# Tuning a minibinder against a NodB homology domain-containing protein

The target is a NodB homology domain-containing protein from Plectosphaerellaceae.

Target sequence: MYTSTVLGLLALTATTLTAPTALHLRDSTPPFPARHRRAPALGQTLYSCVNPGQVALTYDDGPYTFTSSLLDVLDEEGVTATFFLTGSNFGREMTSDPWSAIVQRTYAAGHQIASHTYTHPDLSALTPAARAAEMAANDDAFRAILGFAPRYMRAPFLSCDAACAADMAALGFHIVDASIDTKDFEHNQYGTVPVAAAKFDAELGWDPAVDSAIVLAHDVHETTVSVLTRHMISTLRARGFRAVTVGECLGDSPDGWYKA

Starting binder: RRRRFDDDDDDFDEQFAAIMMKLMDSFERAGADPLDLSAAFYFFYKAFDDDDDDYDELAEEIAAKMKPEYRPIFLKFVDILDDNDDFFDDLD

Predicted starting complex, target first:
């Protein structure tokens, strides 16, 4: 493909043509109420919401040094999000101060807590016993902090092959992927974070009556917290979406998000 | 080549981000409409990500739906995109 003057030869695509018409929806109605109330099936990798008009902002790898600032931003915006947390990562233990207090604050603020394994390994590269040990160690950490453990998880590197998925189902986990990967970890400088912002804007739908998203970001990056998160909230609201937790966007009640 | 910002060209990602920051600044000075800004970001990301060349119609459709104060700003940046010689000089 030749990139210069040939940009004017783009063939019509259904998604491209429908996006501009959504601009007429400047006075969008309030977000739709949730229509689905069934927990998702175990072992199925979940890429997008079942409830239209909802966007689940999600943050992997924490808690870490910017997580408290993210909680401030989300509180100021009046938004709930979902946090996929690691037990032993970045040279810290989640059960230690100040990380355990940050996890407690996250839950108390109404955000959803979910598991991202204990040490962040590629689960597809592990044996079944090693997978189970990773998830159990993280469950133990959550129980020490909160008194319960999550039923939702995301695999490091989004790497969960068929054997991994079968093991997660047997362990009682819902497996969450994403429909929008912001690539914020590749654009984590103030001079490059607009690339992640533009990717989000390009990939989010325009019609809250039918569109939804599960969005992957990483709050271990300063620019995700201080720039990208507010941008995503501004865009999704301008397009008539509502930010919710993964569990809500999948029609699962809060009683289904956790286990003893 | 410019279908997406890949790892092989870090200068390209920085140039795209600089253009988007100048666009955002120009929109903010004109009153900052999040919907119109996001439509502009949508356009430029698609134009850089997609190998196909039919973005002129998309630019016209987006511009026609923008508030009048943003239309000339958006179209100026579209014209800068069509001129590959020097994006930064044209933005100053």
């Amino acid at each position: 493909m030749y990139t210069s003057t040939v940009l004017g030869l783009l063939a019509l695509t259904a998604t491209t043509l429908t996006a501009p018409t959504a601009l007429h929806l400047r006075d969008s109605t309030p977000p739709f109420p949730a229509r689905h109330r069934r927990a998702p099936a175990l072992g199925q990798t979940l890429y997008s919401c079942v409830n239209p008009g909802q966007v689940a902002l999600t943050y992997d790898d924490g808690p870490y040094t910017f997580t408290s600032s993210l909680l401030d931003v989300l509180d100021e915006e009046g938004v709930t999000a979902t946090f996929f947390l690691t037990g032993s990562n970045f040279g810290r233990e989640m059960t230690s101060d100040p990380w355990s207090a940050i996890v407690q604050r996250t839950y108390a603020a109404g955000h959803q807590i979910a598991s991202h394994t204990y040490t962040h390994p590629d689960l597809s590269a592990l044996t079944p016993a090693a997978r189970a040990a990773e998830m159990a160690a993280n469950d133990d950490a959550f129980r020490a902090i909160l008194g319960f453990a999550p039923r939702y998880m995301r695999a490091p590197f989004l790497s969960c092959d068929a054997a991994c998925a079968a093991d997660m189902a047997a362990l009682g986990f819902h497996i969450v992927d994403a429909s929008i990967d912001t690539k914020d970890f590749e654009h984590n400088q103030y001079g490059t974070v607009p690339v992640a912002a533009a990717k989000f804007d390009a990939e989010l739908g325009w019609d809250p009556a039918v569109d939804s998203a599960i969005v992957l970001a990483h709050d271990v990056h300063e620019t995700t917290v201080s720039v990208l998160t507010r941008h995503m909230i501004s865009t999704l609201r301008a397009r008539g979406f509502r930010a919710v937790t993964v569990g809500e966007c999948l029609g699962d009640s809060p009683d289904g998000w956790y286990k003893a | 080549r410019r279908r997406r910002f890949d790892d092989d060209d870090d200068d390209f990602d920085e140039q795209f981000a600089a253009i988007m920051m100048k666009l955002m600044d120009s929109f903010e000075r004109a009153g900052a409409d999040p919907l119109d800004l996001s439509a502009a970001f949508y356009f430029f990301y698609k134009a850089f990500d997609d190998d196909d060349d039919d973005y002129d119609e998309l630019a016209e459709e987006i511009a026609a739906k923008m508030k009048p104060e943003y239309r000339p700003i958006f179209l100026k940046f579209v014209d800068i995109l069509d001129d590959n010689d020097d994006f930064f000089d044209d933005l100053d």

Every structure and every effect on binding described here is predicted by computer rather than measured.

## p.Met24Tyr + p.Leu35Met + p.Tyr42His

What do these changes in the binder's first two helices do? The modelled interaction gets much weaker than the starting design's, with no reliable pose. Originally, binder Leu35 rests against target Leu23, Arg26 and Ala238, and binder Tyr42 against target Ala19, Ala202 and Trp206. Either patch may be disturbed, but no single change can be blamed.

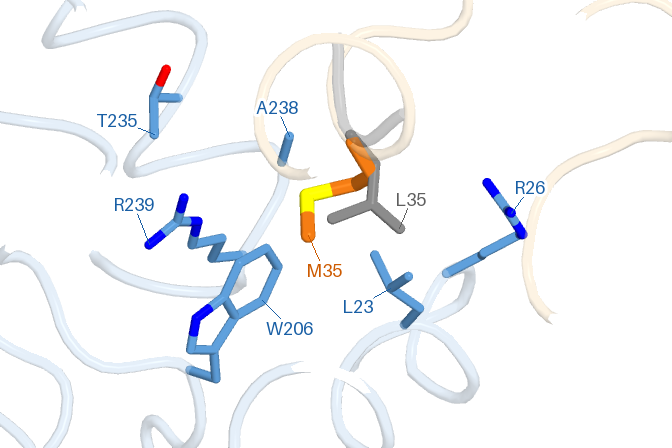
Binder p.Leu35Met is overlaid on the earlier pose, old side chain gray and new orange, with target residues including Leu23, Arg26 and Ala238 in blue. Only one of the repeated predictions is pictured each time, with dashes for its possible hydrogen bonds; the text follows the consensus of the predictions, so the two can differ.

## p.Arg1Ser + p.Arg2Thr + p.Asp52Val + p.Glu61Trp

How does replacing four charged side chains play out? It greatly weakens the modelled interaction. The three binder loop positions have no lasting target contact, and Glu61 in helix 3 only grazes target Pro20, so the contacts do not explain this result.

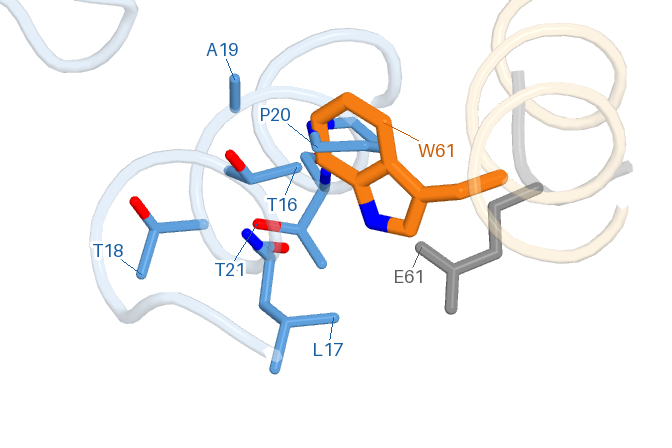
Binder p.Glu61Trp is overlaid on the earlier pose near target Ala19 and Pro20.

## p.Phe41Arg + p.Tyr42Trp + p.Asp54Glu + p.Lys65Arg

What if helix 2 gains charge and bulk, alongside two conservative changes? The modelled interaction becomes far weaker, and the pose uncertain. Binder Phe41 originally covers target Ala197, Ala198, Asp201 and His231. Arginine may suit those alanines poorly, or the larger binder Trp42 may crowd target Trp206.

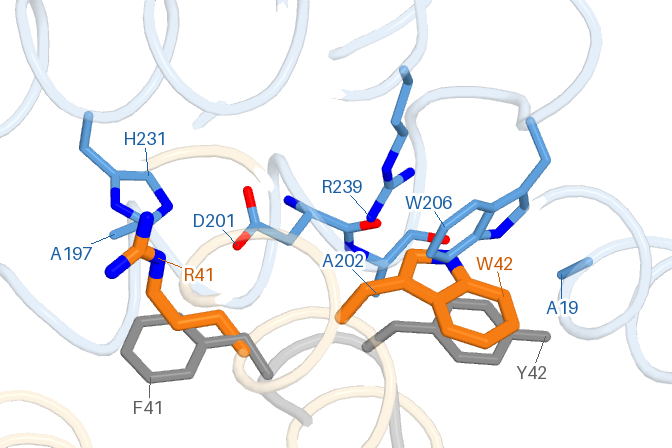
Binder p.Tyr42Trp + p.Phe41Arg is overlaid on the earlier pose near target Asp201 and Trp206.

## p.Met21Phe + p.Phe41Leu + p.Tyr42His + p.Leu81Phe

What comes of smaller side chains in helix 2 and new rings in helices 1 and 4? The modelled interaction gets stronger, and this mutant becomes the current lead, on which further changes are made.

In a shifted pose, binder His42 keeps tyrosine's packing against target Ala202 and Trp206, while adding hydrogen bonds to Trp206 and the Asp201 backbone. Binder Leu41 covers a smaller patch, target Ala198 and Asp201. Binder Phe21 stays on target Pro194, where binder Met24 arrives and Ala17 leaves. Histidine's compact polar ring plausibly helps, though its contribution is not isolated, and it also appears in the first, much poorer mutant.

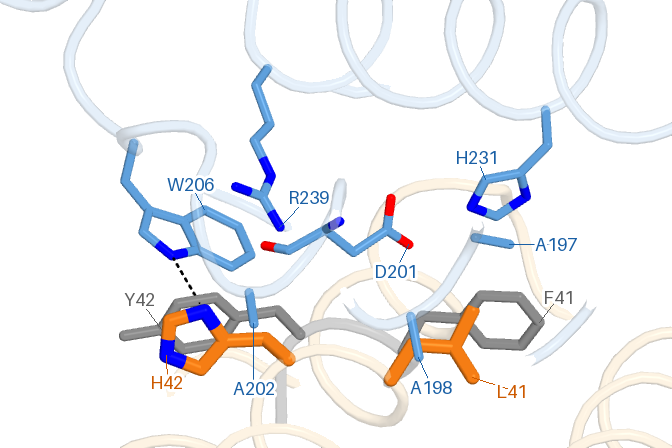
Binder p.Tyr42His + p.Phe41Leu is shown with target Ala198, Asp201, Ala202 and Trp206.

## p.Asp6Leu + p.Phe16Leu + p.Leu35His + p.Ser38Gly

How does the current lead take changes to its opening loop and first two helices? Its modelled interaction weakens sharply, leaving no dependable pose. In the lead, binder Ser38 hydrogen-bonds to target Asp201 and Arg239, and glycine lacks its hydroxyl. The mutant also shrinks binder Phe16, which lies on target Val195, and puts a polar ring where binder Leu35 meets target Trp206 and Ala238. Any of these could contribute.

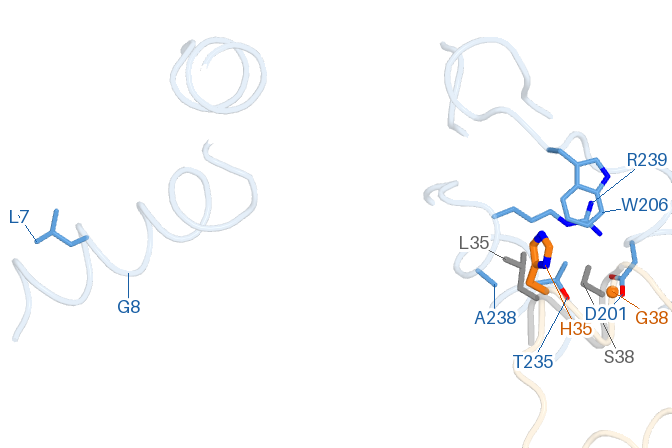
Binder p.Leu35His + p.Ser38Gly is shown with target Asp201, Trp206, Ala238 and Arg239.

## p.Asp7Glu + p.Phe21Tyr + p.Lys67Ala

What does a hydroxyl on binder ring 21 do, together with two loop changes? The modelled interaction gets weaker. The pose shifts, with binder Tyr21 staying on target Pro194 and hydrogen-bonding to the backbone of target Tyr190, while binder position 67 loses touch with target Tyr2. An added hydrogen bond need not improve a design, since polar groups must give up water to form one.

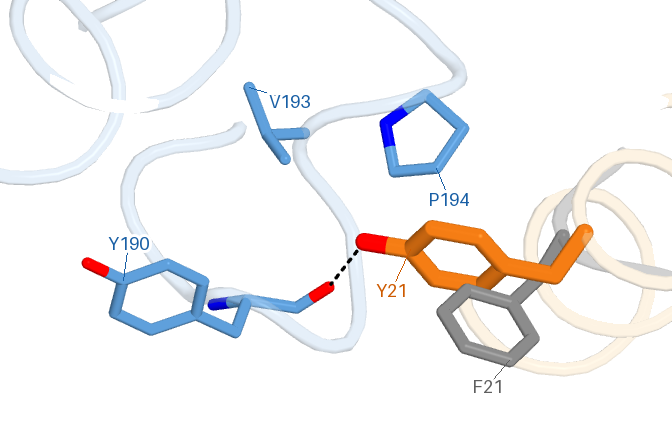
Binder p.Phe21Tyr is shown with target Tyr190, Val193 and Pro194.

## p.Asp13Glu + p.Ala17Val + p.Asp36Ser + p.Ser38Met

What happens when binder positions 17 and 38 grow and two aspartates are replaced? The result is a much weaker modelled interaction, without a convincing pose. Methionine cannot reproduce serine's hydrogen bonds to target Asp201 and Arg239, and branched valine may fit less easily than alanine against target Thr192.

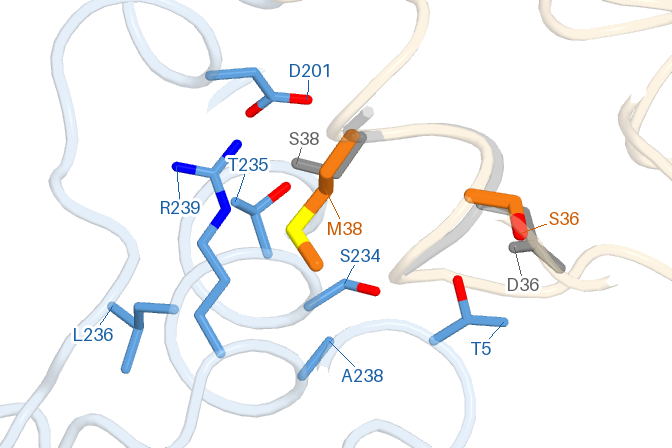
Binder p.Ser38Met + p.Asp36Ser is overlaid on the earlier pose near target Asp201 and Arg239.

## p.Leu35Val + p.Asp36His + p.Ser38Leu

And if the changes are confined to helix 2? Again the modelled interaction is far weaker and the placement uncertain. Leucine offers only hydrocarbon where serine bonds to target Asp201 and Arg239, a likely mismatch. The shorter binder Val35 may also fall short of target Trp206 and Ala238.

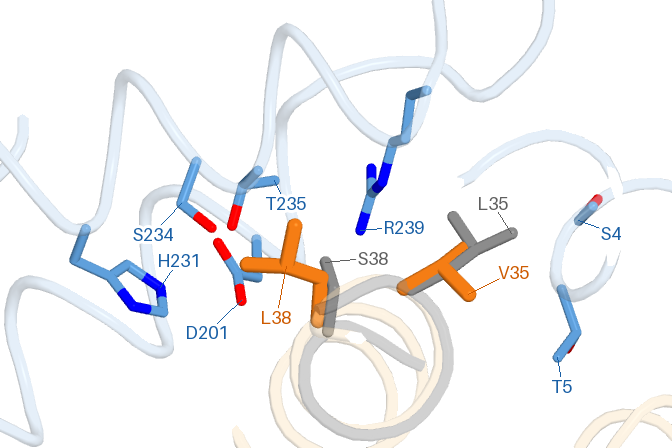
Binder p.Leu35Val + p.Ser38Leu is overlaid on the earlier pose near target Asp201, Thr235 and Arg239.

## p.Arg3Lys + p.Met24Phe + p.Ser38Ile + p.Pro68Leu

How does this more scattered set fare? The modelled interaction weakens greatly, and no clear pose emerges. Of these binder residues, only Met24, on target Pro194, and Ser38 have steady contacts in the lead. Losing serine's bonds to target Asp201 and Arg239 is again the suspect, though never tested alone.

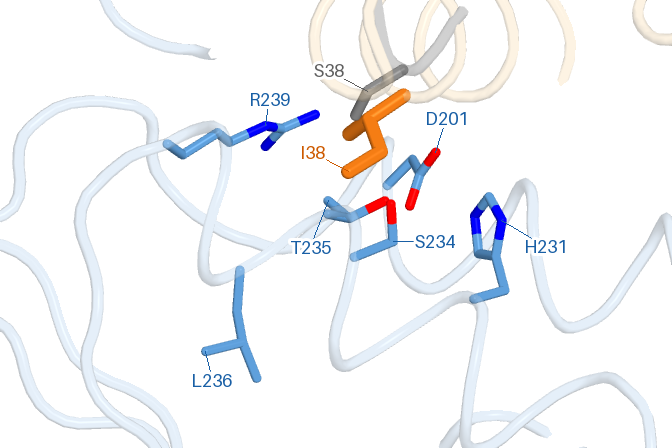
Binder p.Ser38Ile is overlaid on the earlier pose near target Asp201 and Arg239.

## p.Ala18Glu + p.Met24Tyr + p.Ala59Glu

What do a tyrosine in helix 1 and two glutamates bring? They make the modelled interaction stronger, and all three carry forward. Binder Tyr24 keeps methionine's contact with target Pro194 and also reaches target His231, both packing and hydrogen-bonding there. As the pose shifts, binder Met20 meets target Val195, binder Phe21 meets target Gly191, and binder Leu35 leaves target Trp206.

Neither glutamate steadily touches the target, so tyrosine is the likeliest contributor. Yet the first mutant carries it too, suggesting that the accompanying changes matter.

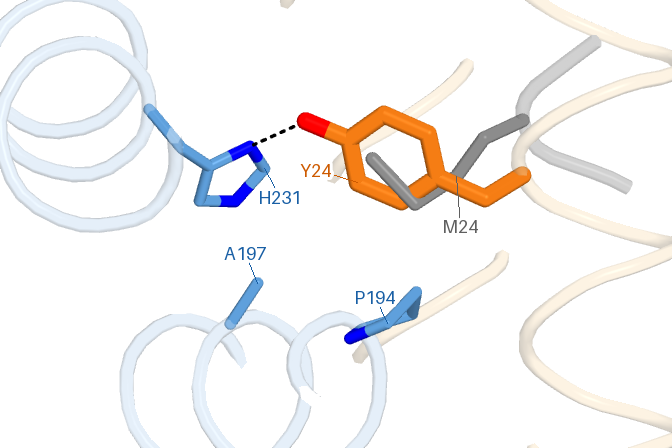
Binder p.Met24Tyr is shown with target Pro194, Ala197 and His231.

## p.Leu37Lys + p.Ser38Asn + p.Ala39Gly + p.Tyr45Phe

What if helix 2 is reworked with position 38 kept polar? The modelled interaction gets much weaker, with no trustworthy pose. Asparagine can hydrogen-bond, but may be too long for serine's place beside target Asp201 and Arg239. Glycine may also loosen the helix, and binder Tyr45, which lies across target Ala198, Lys199 and Ala202, loses its hydroxyl.

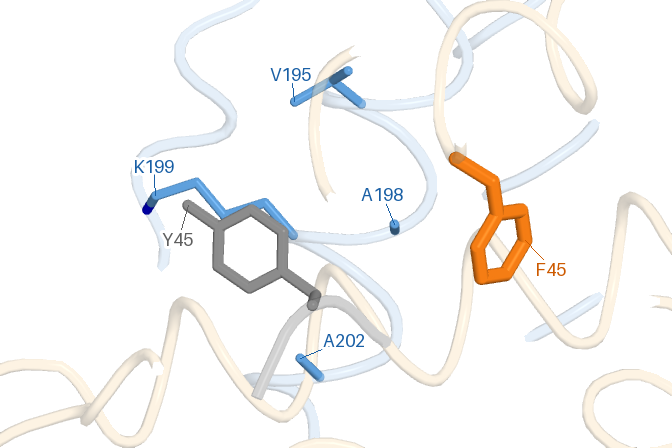
Binder p.Tyr45Phe is overlaid on the earlier pose near target Ala198, Lys199 and Ala202.

## p.Ala39Leu + p.Ile62Val

What follows from enlarging a side chain in helix 2 and trimming one in helix 3? The modelled interaction strengthens, making this the current lead. Binder Ala39 only brushes target Trp206, whereas leucine settles against it, probably a good nonpolar match for the broad ring. Binder Leu35 regains that tryptophan, and binder Met20 now reaches target Pro194. Binder position 62 stays off the interface, though it could act indirectly.

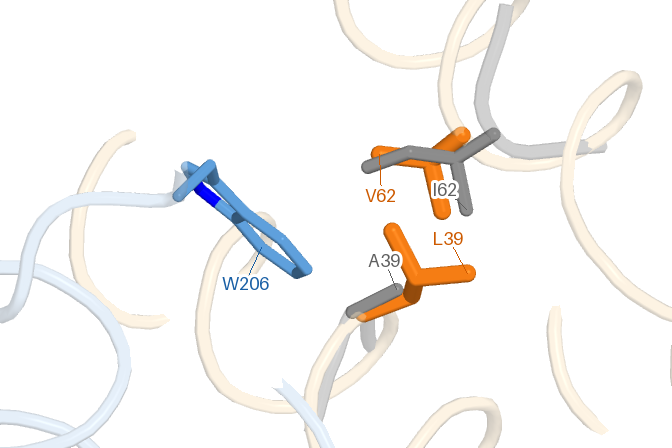
Binder p.Ala39Leu + p.Ile62Val is shown with target Trp206.

## p.Met20Gln + p.Phe21Leu + p.Lys46Tyr

How do two changes in helix 1 and one in helix 2 turn out? They leave the modelled interaction far weaker and the pose unresolved. In the lead, binder Met20 and Phe21 together cover target Tyr190, Gly191, Pro194 and Val195, and polar glutamine and smaller leucine may erode that cover. Binder Lys46, beside target Ala202, also gives way to a bulky ring.

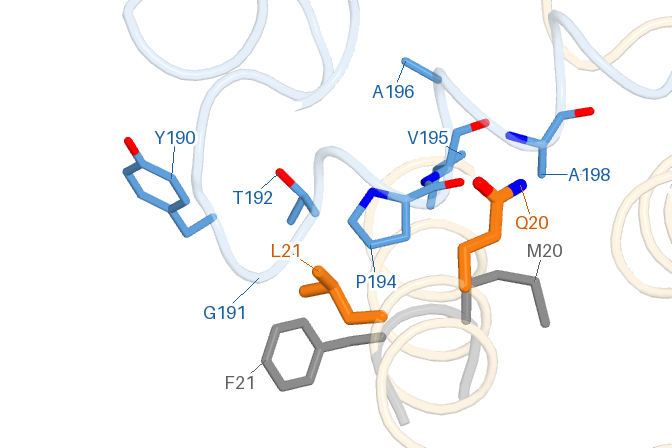
Binder p.Met20Gln + p.Phe21Leu is overlaid on the earlier pose near target Tyr190, Pro194 and Val195.

## p.Met20Ile + p.Leu35Met + p.Asp90Glu

What about exchanges in helices 1, 2 and 5? The modelled interaction is essentially unchanged, so the current lead stays. Binder Ile20 keeps target Pro194 but loses Val195, while binder Met35 adds target Arg239 to Trp206 and Ala238. Loss and gain may cancel, with binder position 90 making no steady contact either way.

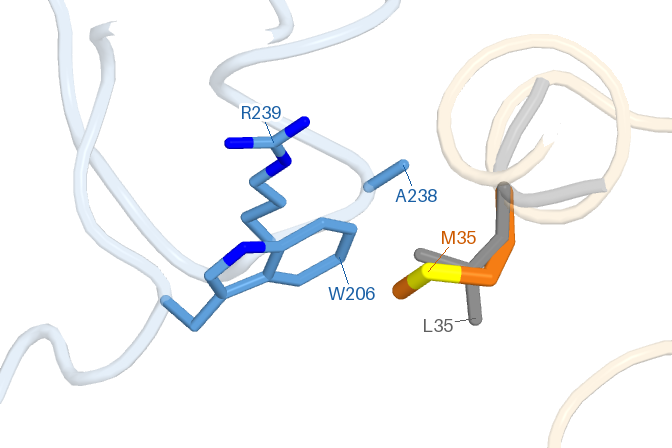
Binder p.Leu35Met is shown with target Trp206, Ala238 and Arg239.

## The final design and what the target wants

The best design carries p.Ala18Glu + p.Met21Phe + p.Met24Tyr + p.Ala39Leu + p.Phe41Leu + p.Tyr42His + p.Ala59Glu + p.Ile62Val + p.Leu81Phe, and its modelled interaction is far stronger than the starting binder's.

Final binder: RRRRFDDDDDDFDEQFAEIMFKLYDSFERAGADPLDLSLALHFFYKAFDDDDDDYDELEEEVAAKMKPEYRPIFLKFVDIFDDNDDFFDDLD

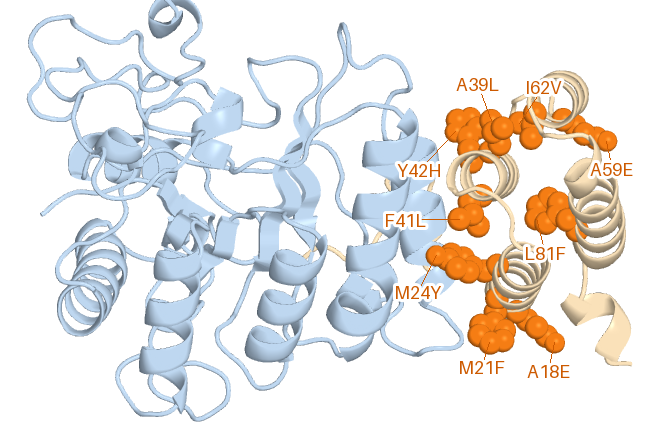
The final complex shows the target in pale blue and the binder in pale orange, with changed side chains as orange spheres.

In binder helix 1, the predictions favor nonpolar cover around target Pro194 and Val195, supplied by binder Phe16, Met20 and Phe21, plus a hydrogen-bonding aromatic at 24 facing target His231.

In helix 2, they favor a small hydroxyl, binder Ser38, for target Asp201 and Arg239. Target Trp206 appears best served by leucine or methionine at binder position 35, leucine at 39 and histidine at 42, which packs against it in the final model without the earlier hydrogen bonds. Binder Leu41 and Tyr45 provide nonpolar surfaces for target Ala197, Ala198 and Ala202.

The predictions argue most consistently against replacing binder Ser38, and more tentatively against charge at 41, extra bulk at 42, or thinner nonpolar cover from helix 1. Because every mutant combines changes, these preferences remain inferences.